The target is a Rieske domain-containing protein from Percomorphaceae.

Target sequence: MASSSGDGEETTEETAEGTAEGGSWSLIGPAAGLSSRRCRLMYSPLGSASDVCLFYVKGEFFAMDARCSHSGGPLCDGDIEEADGVLQVFCPWHDYDFDLRTGKSGTSLQQQVYEVKLEDGDVYVKHASRLSLEPFPTEEKKKKKS

Starting binder: SRRERIRLLEKYLQAVRDKRKRLARLIRMYPEVLRNPNSSPEDRIDYAVSIIKLAIELIENIILAIRARRAL

Predicted structure:
């Protein structure tokens, strides 16, 4: 159920073995509850620039950086559409589109996506920081509005 | 084939609904973009360009839907 790179089938290789990965799995919550909304914000203690959207669309979860790579628009407020088998979110500020599986756009923009898995009815997301559905109160450094 | 033309019509009609919804949202939100102190003049121009592009795409899909319906 990993949804990172989804390009044609091809060759992705493989085998990143040996060294520690740049991320770890965070338990987000039960899938049954999380599937009630199309998008939720997952907070990062690293600041709002590292917050992540958890999308639920057509029975599947996707995770993607919450701020649009163009100008920081809030992707969780974006419209989601399907065309030709591709699910996309459209940033509500400048209408840039991003593939929910790959983060690829019809432009040169790229949005970072993250692995999502379900184990025993719970949703986990792999990220460099811990992610939480509740804001981190000790990080008042979220001065930028977004 | 007729079945393929019906699929094309449905695709174009769905695109019209989707693009109309997004266009309406972009137009409604434009004043907020203009008032955002963090937006640059380039961001504001990009927003206006996005509205124009989407309006053109909407019109194109309306025309395609009309043509597809007439071909049935």
């Amino acid at each position: 159920m990993a949804s990172s790179s989804g390009d044609g089938e091809e060759t992705t290789e493989e085998t990143a073995e040996g060294t520690a990965e740049g991320g770890s799995w965070s338990l987000i919550g039960p899938a049954a509850g999380l599937s009630s909304r199309r998008c939720r914000l997952m907070y990062s203690p690293l600041g709002s620039a590292s917050d992540v959207c958890l999308f639920y669309v057509k029975g599947e979860f996707f995770a993607m950086d919450a701020r649009c790579s163009h100008s920081g628009g809030p992707l969780c407020d974006g419209d989601i559409e399907e065309a030709d088998g591709v699910l996309q979110v459209f940033c509500p500020w400048h209408d840039y589109d991003f593939d929910l599986r790959t983060g690829k756009s019809g432009t040169s923009l790229q949005q970072q996506v993250y692995e999502v898995k379900l184990e025993d009815g719970d949703v986990y997301v792999k990220h460099a920081s811990r992610l939480s559905l509740e804001p981190f109160p000790t990080e008042e450094k979220k001065k930028k509005k977004s | 084939s007729r079945r393929e033309r019906i699929r094309l019509l449905e695709k174009y009609l769905q695109a019209v609904r989707d693009k109309r919804k997004r266009l309406a949202r972009l137009i409604r939100m434009y004043p907020e973009v203009l008032r955002n102190p963090n937006s640059s003049p380039e961001d504001r121009i990009d927003y206006a360009v996005s509205i124009i592009k989407l309006a053109i795409e909407l019109i194109e899909n309306i025309i395609l839907a009309i043509r597809a319906r007439r071909a049935l």

All structures and binding effects here are predictions from computer-modelled interfaces, not measurements.

## Candidate 1

Is D18A + R25Y likely to hurt the interaction with the target?

Prediction: Yes, it likely hurts it. Both edits remove a charge from the binder's first helix. Neither this candidate nor the starting design docks convincingly, so contacts cannot explain the decline. The starting design remains the parent, the best so far.

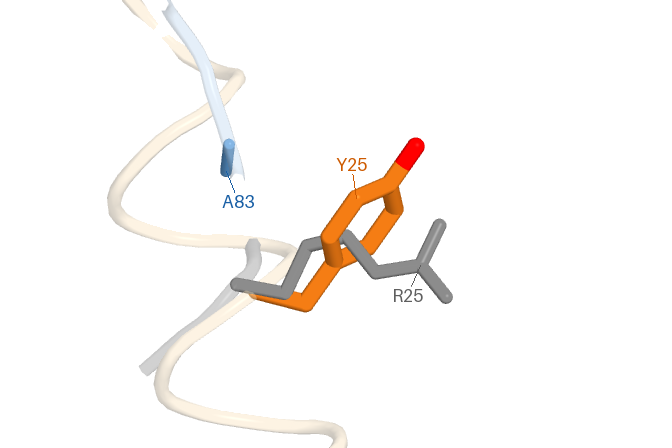
R25Y near target Ala83, with the old side chain in gray, the new in orange and the target in blue. Here and below, any dashes link polar atoms that lie close in one sampled model; the text goes by what most predictions agree on, which may be fewer bonds.

## Candidate 2

Is K11A something I'd regret ordering, binding-wise?

Prediction: Probably; modelled binding gets worse. Alanine removes a long, positive side chain from the first helix, but with no reliable placement before or after, the cause is unclear. The edit is dropped.

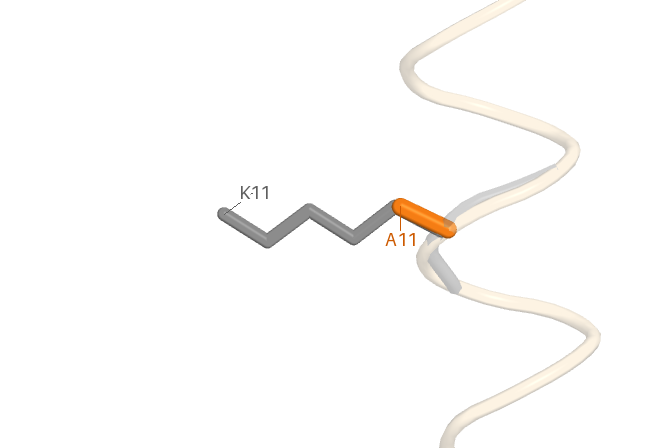
K11A, with no target residue close enough to draw.

## Candidate 3

Is the effect of D18N + Y47L on affinity positive, negative, or null?

Prediction: Strongly positive. The binder now has a credible pose, with Asn18 in its first helix resting against target Glu81, and Leu47 in its second grazing target Trp93 and His94. Replacing aspartate with neutral asparagine may relieve repulsion from Glu81, though neither edit is tested alone. This becomes the parent.

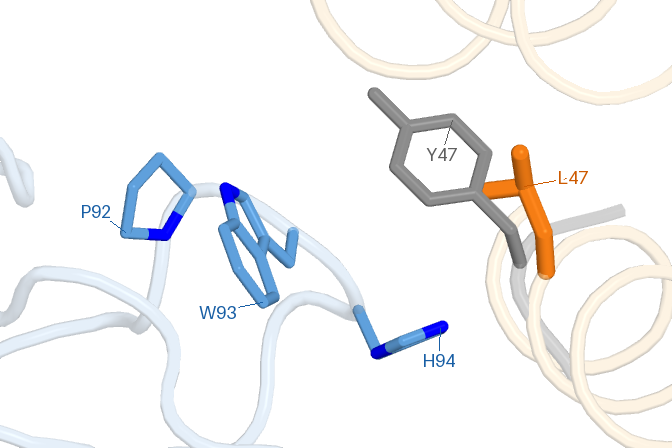
Y47L beside target Pro92, Trp93 and His94.

## Candidate 4

If the binder carried M29L + L47I + S50R, would its binding get stronger?

Prediction: No, it would weaken sharply, with no dependable pose left. In the parent, Met29 lies against target Trp93, Leu47 makes only glancing contact, and Ser50 nestles against target His94 and hydrogen-bonds to its backbone. Arginine may be too large for that serine's place, but any of the edits could contribute. The parent stays.

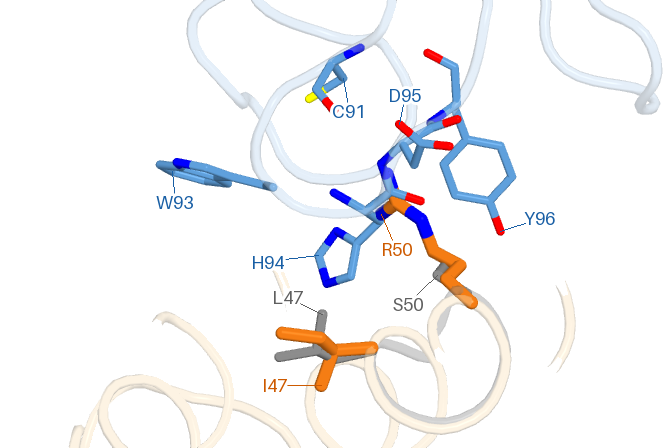
S50R and L47I on the parent's pose, near target Trp93, His94 and Asp95.

## Candidate 5

Is the R17Q + K21R + M29Q variant likely to gain or lose affinity?

Prediction: Likely to lose a great deal, and its docking becomes uncertain. The parent's Arg17 has no lasting contact, while Lys21 forms a salt bridge with target Asp79 that arginine could in principle keep. Suspicion therefore falls on placing polar glutamine where Met29 meets target Trp93. None of the edits is kept.

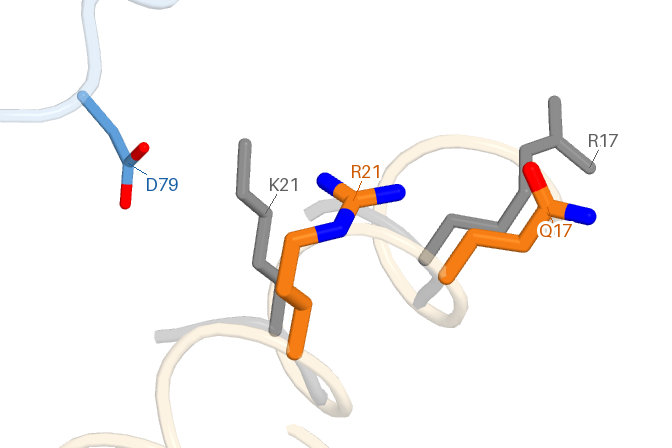
K21R and R17Q on the parent's pose, with target Asp79.

## Candidate 6

Could you tell me whether R22V + R25P + L54F is likely to hurt the interaction?

Prediction: Yes, it likely hurts it badly, leaving no settled pose. The parent's Arg22 forms salt bridges with target Glu81 and Asp95, while Arg25 pairs with target Asp79 and hydrogen-bonds to the backbone of Asp77. Valine and proline cannot replace those charges, and proline may also disrupt the helix. Leu54 only brushes target Asp95. The parent stands.

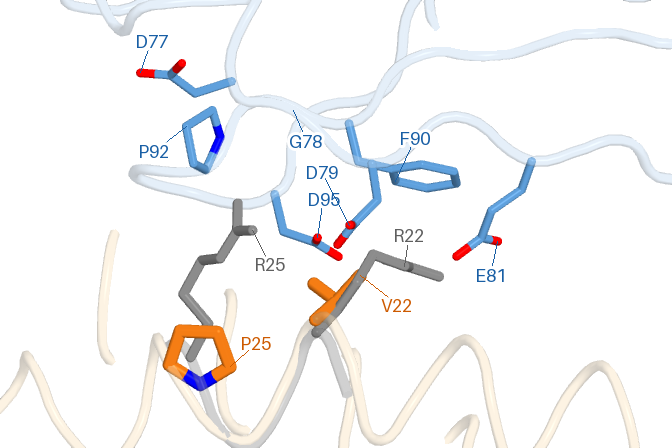
R22V and R25P on the parent's pose, facing target Asp77, Asp79, Glu81 and Asp95.

## Candidate 7

Would I regret ordering M29F, as far as binding goes?

Prediction: No, modelled binding improves. Where methionine reaches only target Trp93, phenylalanine also contacts Pro74, Asp77 and Pro92. Its broad ring probably fits this patch of prolines and tryptophan better.

Nearby, binder Leu26 gains contact with target Pro92, Trp93 and His94. The improvement comes despite losing the salt bridges from binder Lys11 to target Asp84 and binder Lys21 to target Asp79, along with Arg22's packing against target Asp95. This is the new parent.

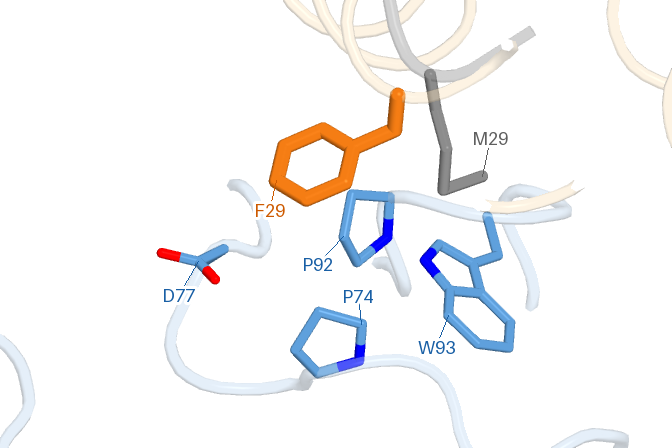
M29F among target Pro74, Asp77, Pro92 and Trp93.

## Candidate 8

Does R22Q + R25K + N36Y have a positive, negative, or null effect on affinity?

Prediction: Strongly negative, with no trustworthy placement. Glutamine cannot keep Arg22's salt bridges to target Glu81 and Asp95. Lysine retains Arg25's charge but may not bridge target Asp79 and the Asp77 backbone as well. In the binder's loop, tyrosine adds bulk where Asn36 meets target Trp93. These effects cannot be separated, and the parent is retained.

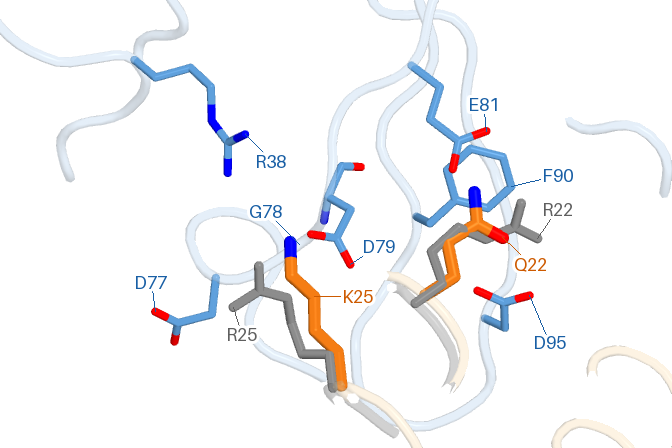
R25K and R22Q on the parent's pose, with target Arg38, Asp77, Asp79, Glu81 and Asp95.

## Candidate 9

Would the binder hold the target more tightly with R25N + S50L?

Prediction: No, binding would be much weaker, and the pose is no longer reliable. Asparagine removes a positive charge near target Arg38, but also gives up Arg25's salt bridge to Asp79. Leucine lacks the hydroxyl with which Ser50 bonds to the backbone of target His94. Either loss could matter, and both edits are discarded.

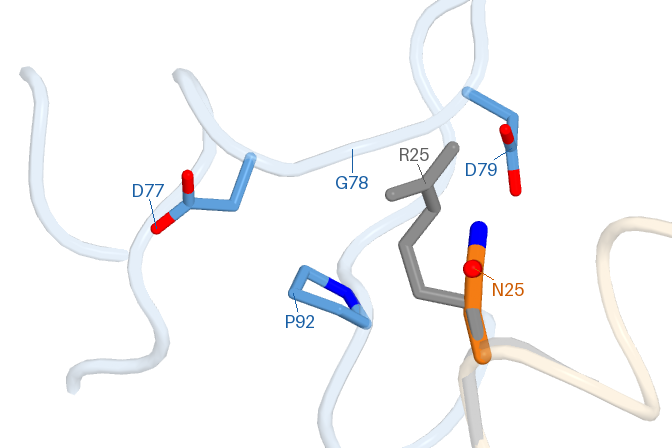
R25N on the parent's pose, near target Asp77, Asp79 and Pro92.

## Candidate 10

Should the K21R variant gain or lose affinity?

Prediction: Likely neither; affinity probably holds. On the first helix, the parent's lysine touches target Asp79, and arginine adds a salt bridge to that contact. The extra pairing may offer little because binder Arg25 already engages the same aspartate. The parent keeps Lys21.

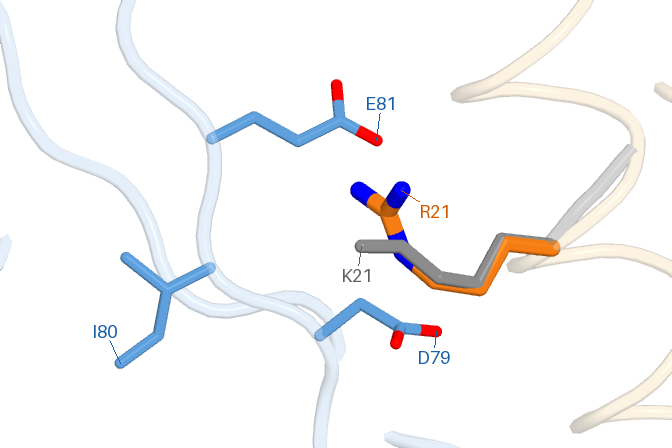
K21R beside target Asp79, Ile80 and Glu81.

## Candidate 11

Is V33Q + D43E likely to harm the interaction?

Prediction: Yes, probably severely, and the binder no longer docks convincingly. Glutamine puts a polar group where Val33 presses on target Trp93. In the second helix, Asp43 hydrogen-bonds to target Ser71 and has a backbone hydrogen bond with His94. Glutamate keeps the charge, but its extra length may spoil that geometry. Neither edit is isolated or adopted.

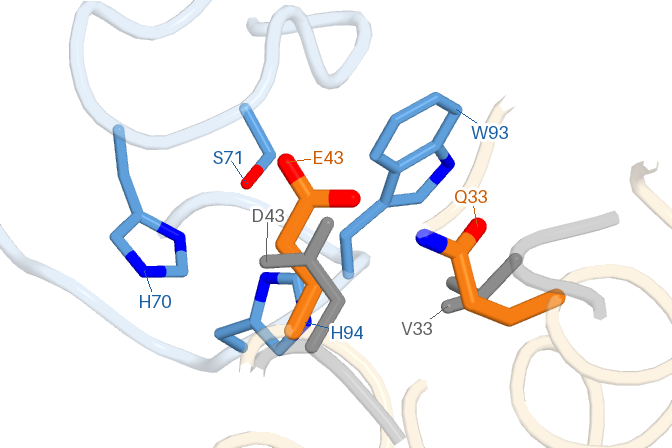
D43E and V33Q on the parent's pose, near target His70, Ser71, Trp93 and His94.

## Candidate 12

Is E42A an order I'd regret?

Prediction: Not really; computed binding is about the same. Neither glutamate nor alanine at this second-helix position keeps in touch with the target, which likely explains the tolerance. The parent is unchanged.

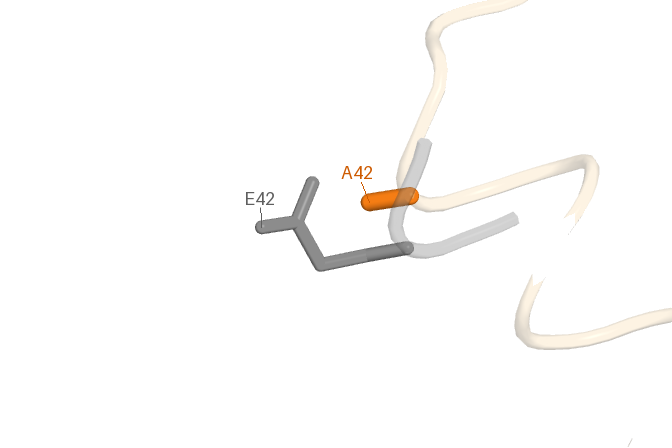
E42A, with no target residue near enough to show.

## Candidate 13

Is the effect of F29E on affinity positive, negative, or null?

Prediction: Strongly negative, and the pose becomes doubtful. The edit removes the ring lying against target Pro74, Pro92 and Trp93 and introduces a negative charge near Asp77. Lost nonpolar contact and repulsion plausibly both contribute. Phe29 stays.

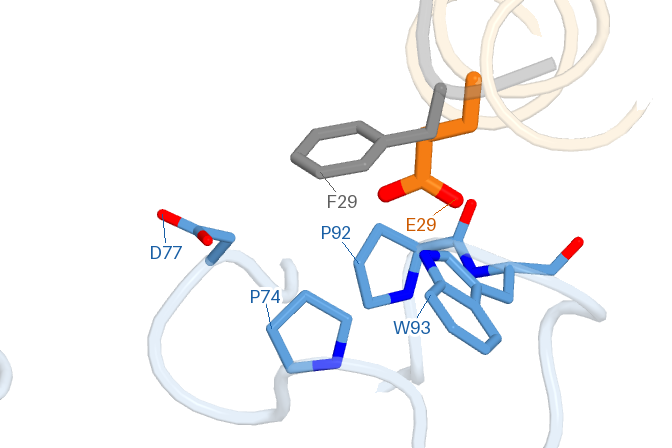
F29E on the parent's pose, among target Pro74, Asp77, Pro92 and Trp93.

## Candidate 14

If the binder carried E32F + N36V + D46T, would it bind more strongly?

Prediction: No, it would weaken greatly, with no clear docking position. The parent's Glu32 and Asn36 both lean on target Trp93, and Asp46 hydrogen-bonds to target His70. Threonine may fail to reproduce that bond, or the nonpolar replacements may fit poorly around the tryptophan. The parent carries on.

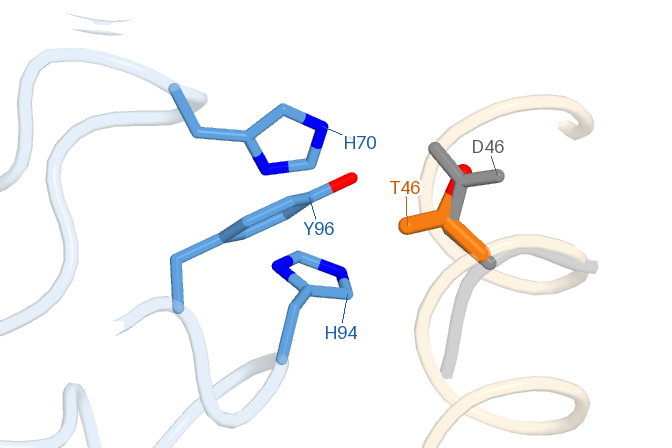
D46T on the parent's pose, near target His70, His94 and Tyr96.

## Candidate 15

Is the F29S variant likely to gain or lose affinity?

Prediction: Likely to lose a lot. Serine makes a hydrogen bond to the backbone of target Pro92, but gives up the ring's packing against Pro74, Asp77, Pro92 and Trp93. Because serine is uncharged, this suggests that losing the nonpolar surface is costly in itself. Phe29 is retained.

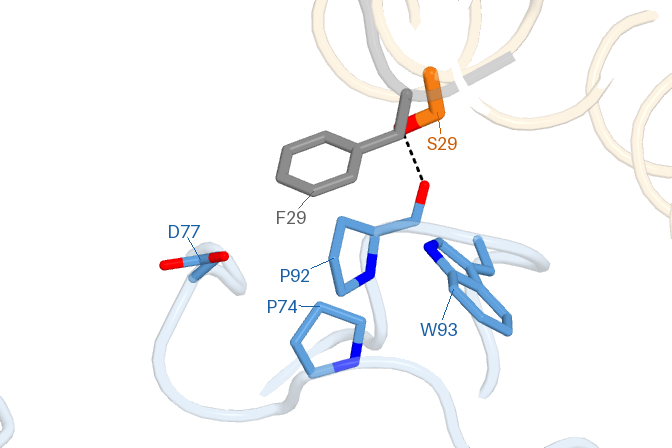
F29S with target Pro74, Asp77, Pro92 and Trp93.

## Candidate 16

Could you let me know whether R35G + L47Y + I56R is likely to hurt the interaction?

Prediction: No, it should actually help. Position 35, at the end of the first helix, and position 56, in the second, make no persistent target contact before or after. The restored Tyr47 skims target Trp93 and His94 much as leucine does. Binder Glu32 gains a hydrogen bond to Trp93, which may contribute, but the contacts do not show which edit is responsible. All three are kept.

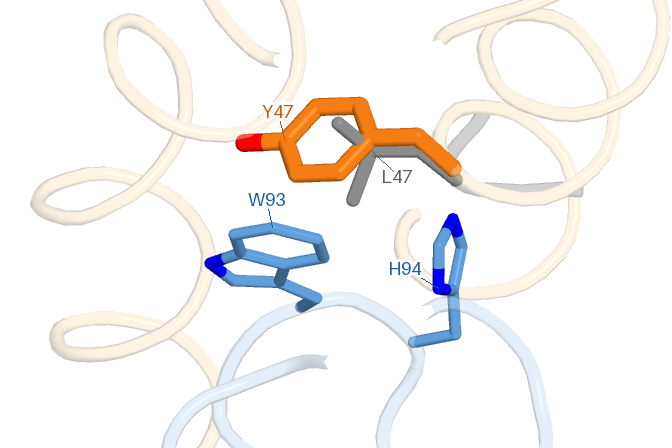
L47Y beside target Trp93 and His94.

## What the predictions favor

Candidate 16 is the best overall, with far better predicted binding than the start and a confidently modelled interface. Its net edits are D18N + M29F + R35G + I56R.

Final binder: SRRERIRLLEKYLQAVRNKRKRLARLIRFYPEVLGNPNSSPEDRIDYAVSIIKLARELIENIILAIRARRAL

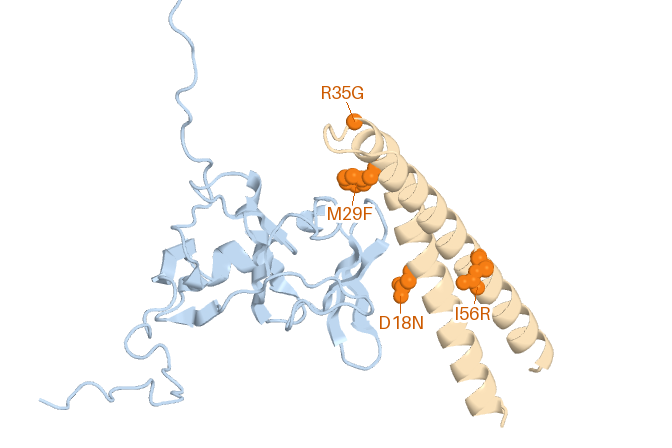
The final complex, with the target pale blue, the binder pale orange and side chains that differ from the start as orange spheres.

The clearest preference is for a large aromatic side chain at binder position 29, covering target Pro74, Pro92 and Trp93. Phenylalanine outperforms methionine, while glutamate and serine fare far worse. Around it, binder Leu26 contacts target Pro92, and Glu32, Val33 and Asn36 surround Trp93.

Facing the target's acidic Asp79, Glu81 and Asp95, the predictions favor arginine at binder positions 22 and 25 and neutral asparagine at 18. Since Tyr47 returns without apparent harm, Asn18 is the likelier source of the early gain. On the second helix, they favor short polar side chains: Asp43, Asp46 and Ser50 hydrogen-bond to target Ser71, His70 and the His94 backbone, respectively. The evidence for these positions comes from combined edits, so it is less direct.

Binder positions 21 and 42 tolerate the replacements tried. The changes to avoid are small or polar residues at 29, loss of either interface arginine, and longer or less polar side chains at the second helix's hydrogen-bonding positions.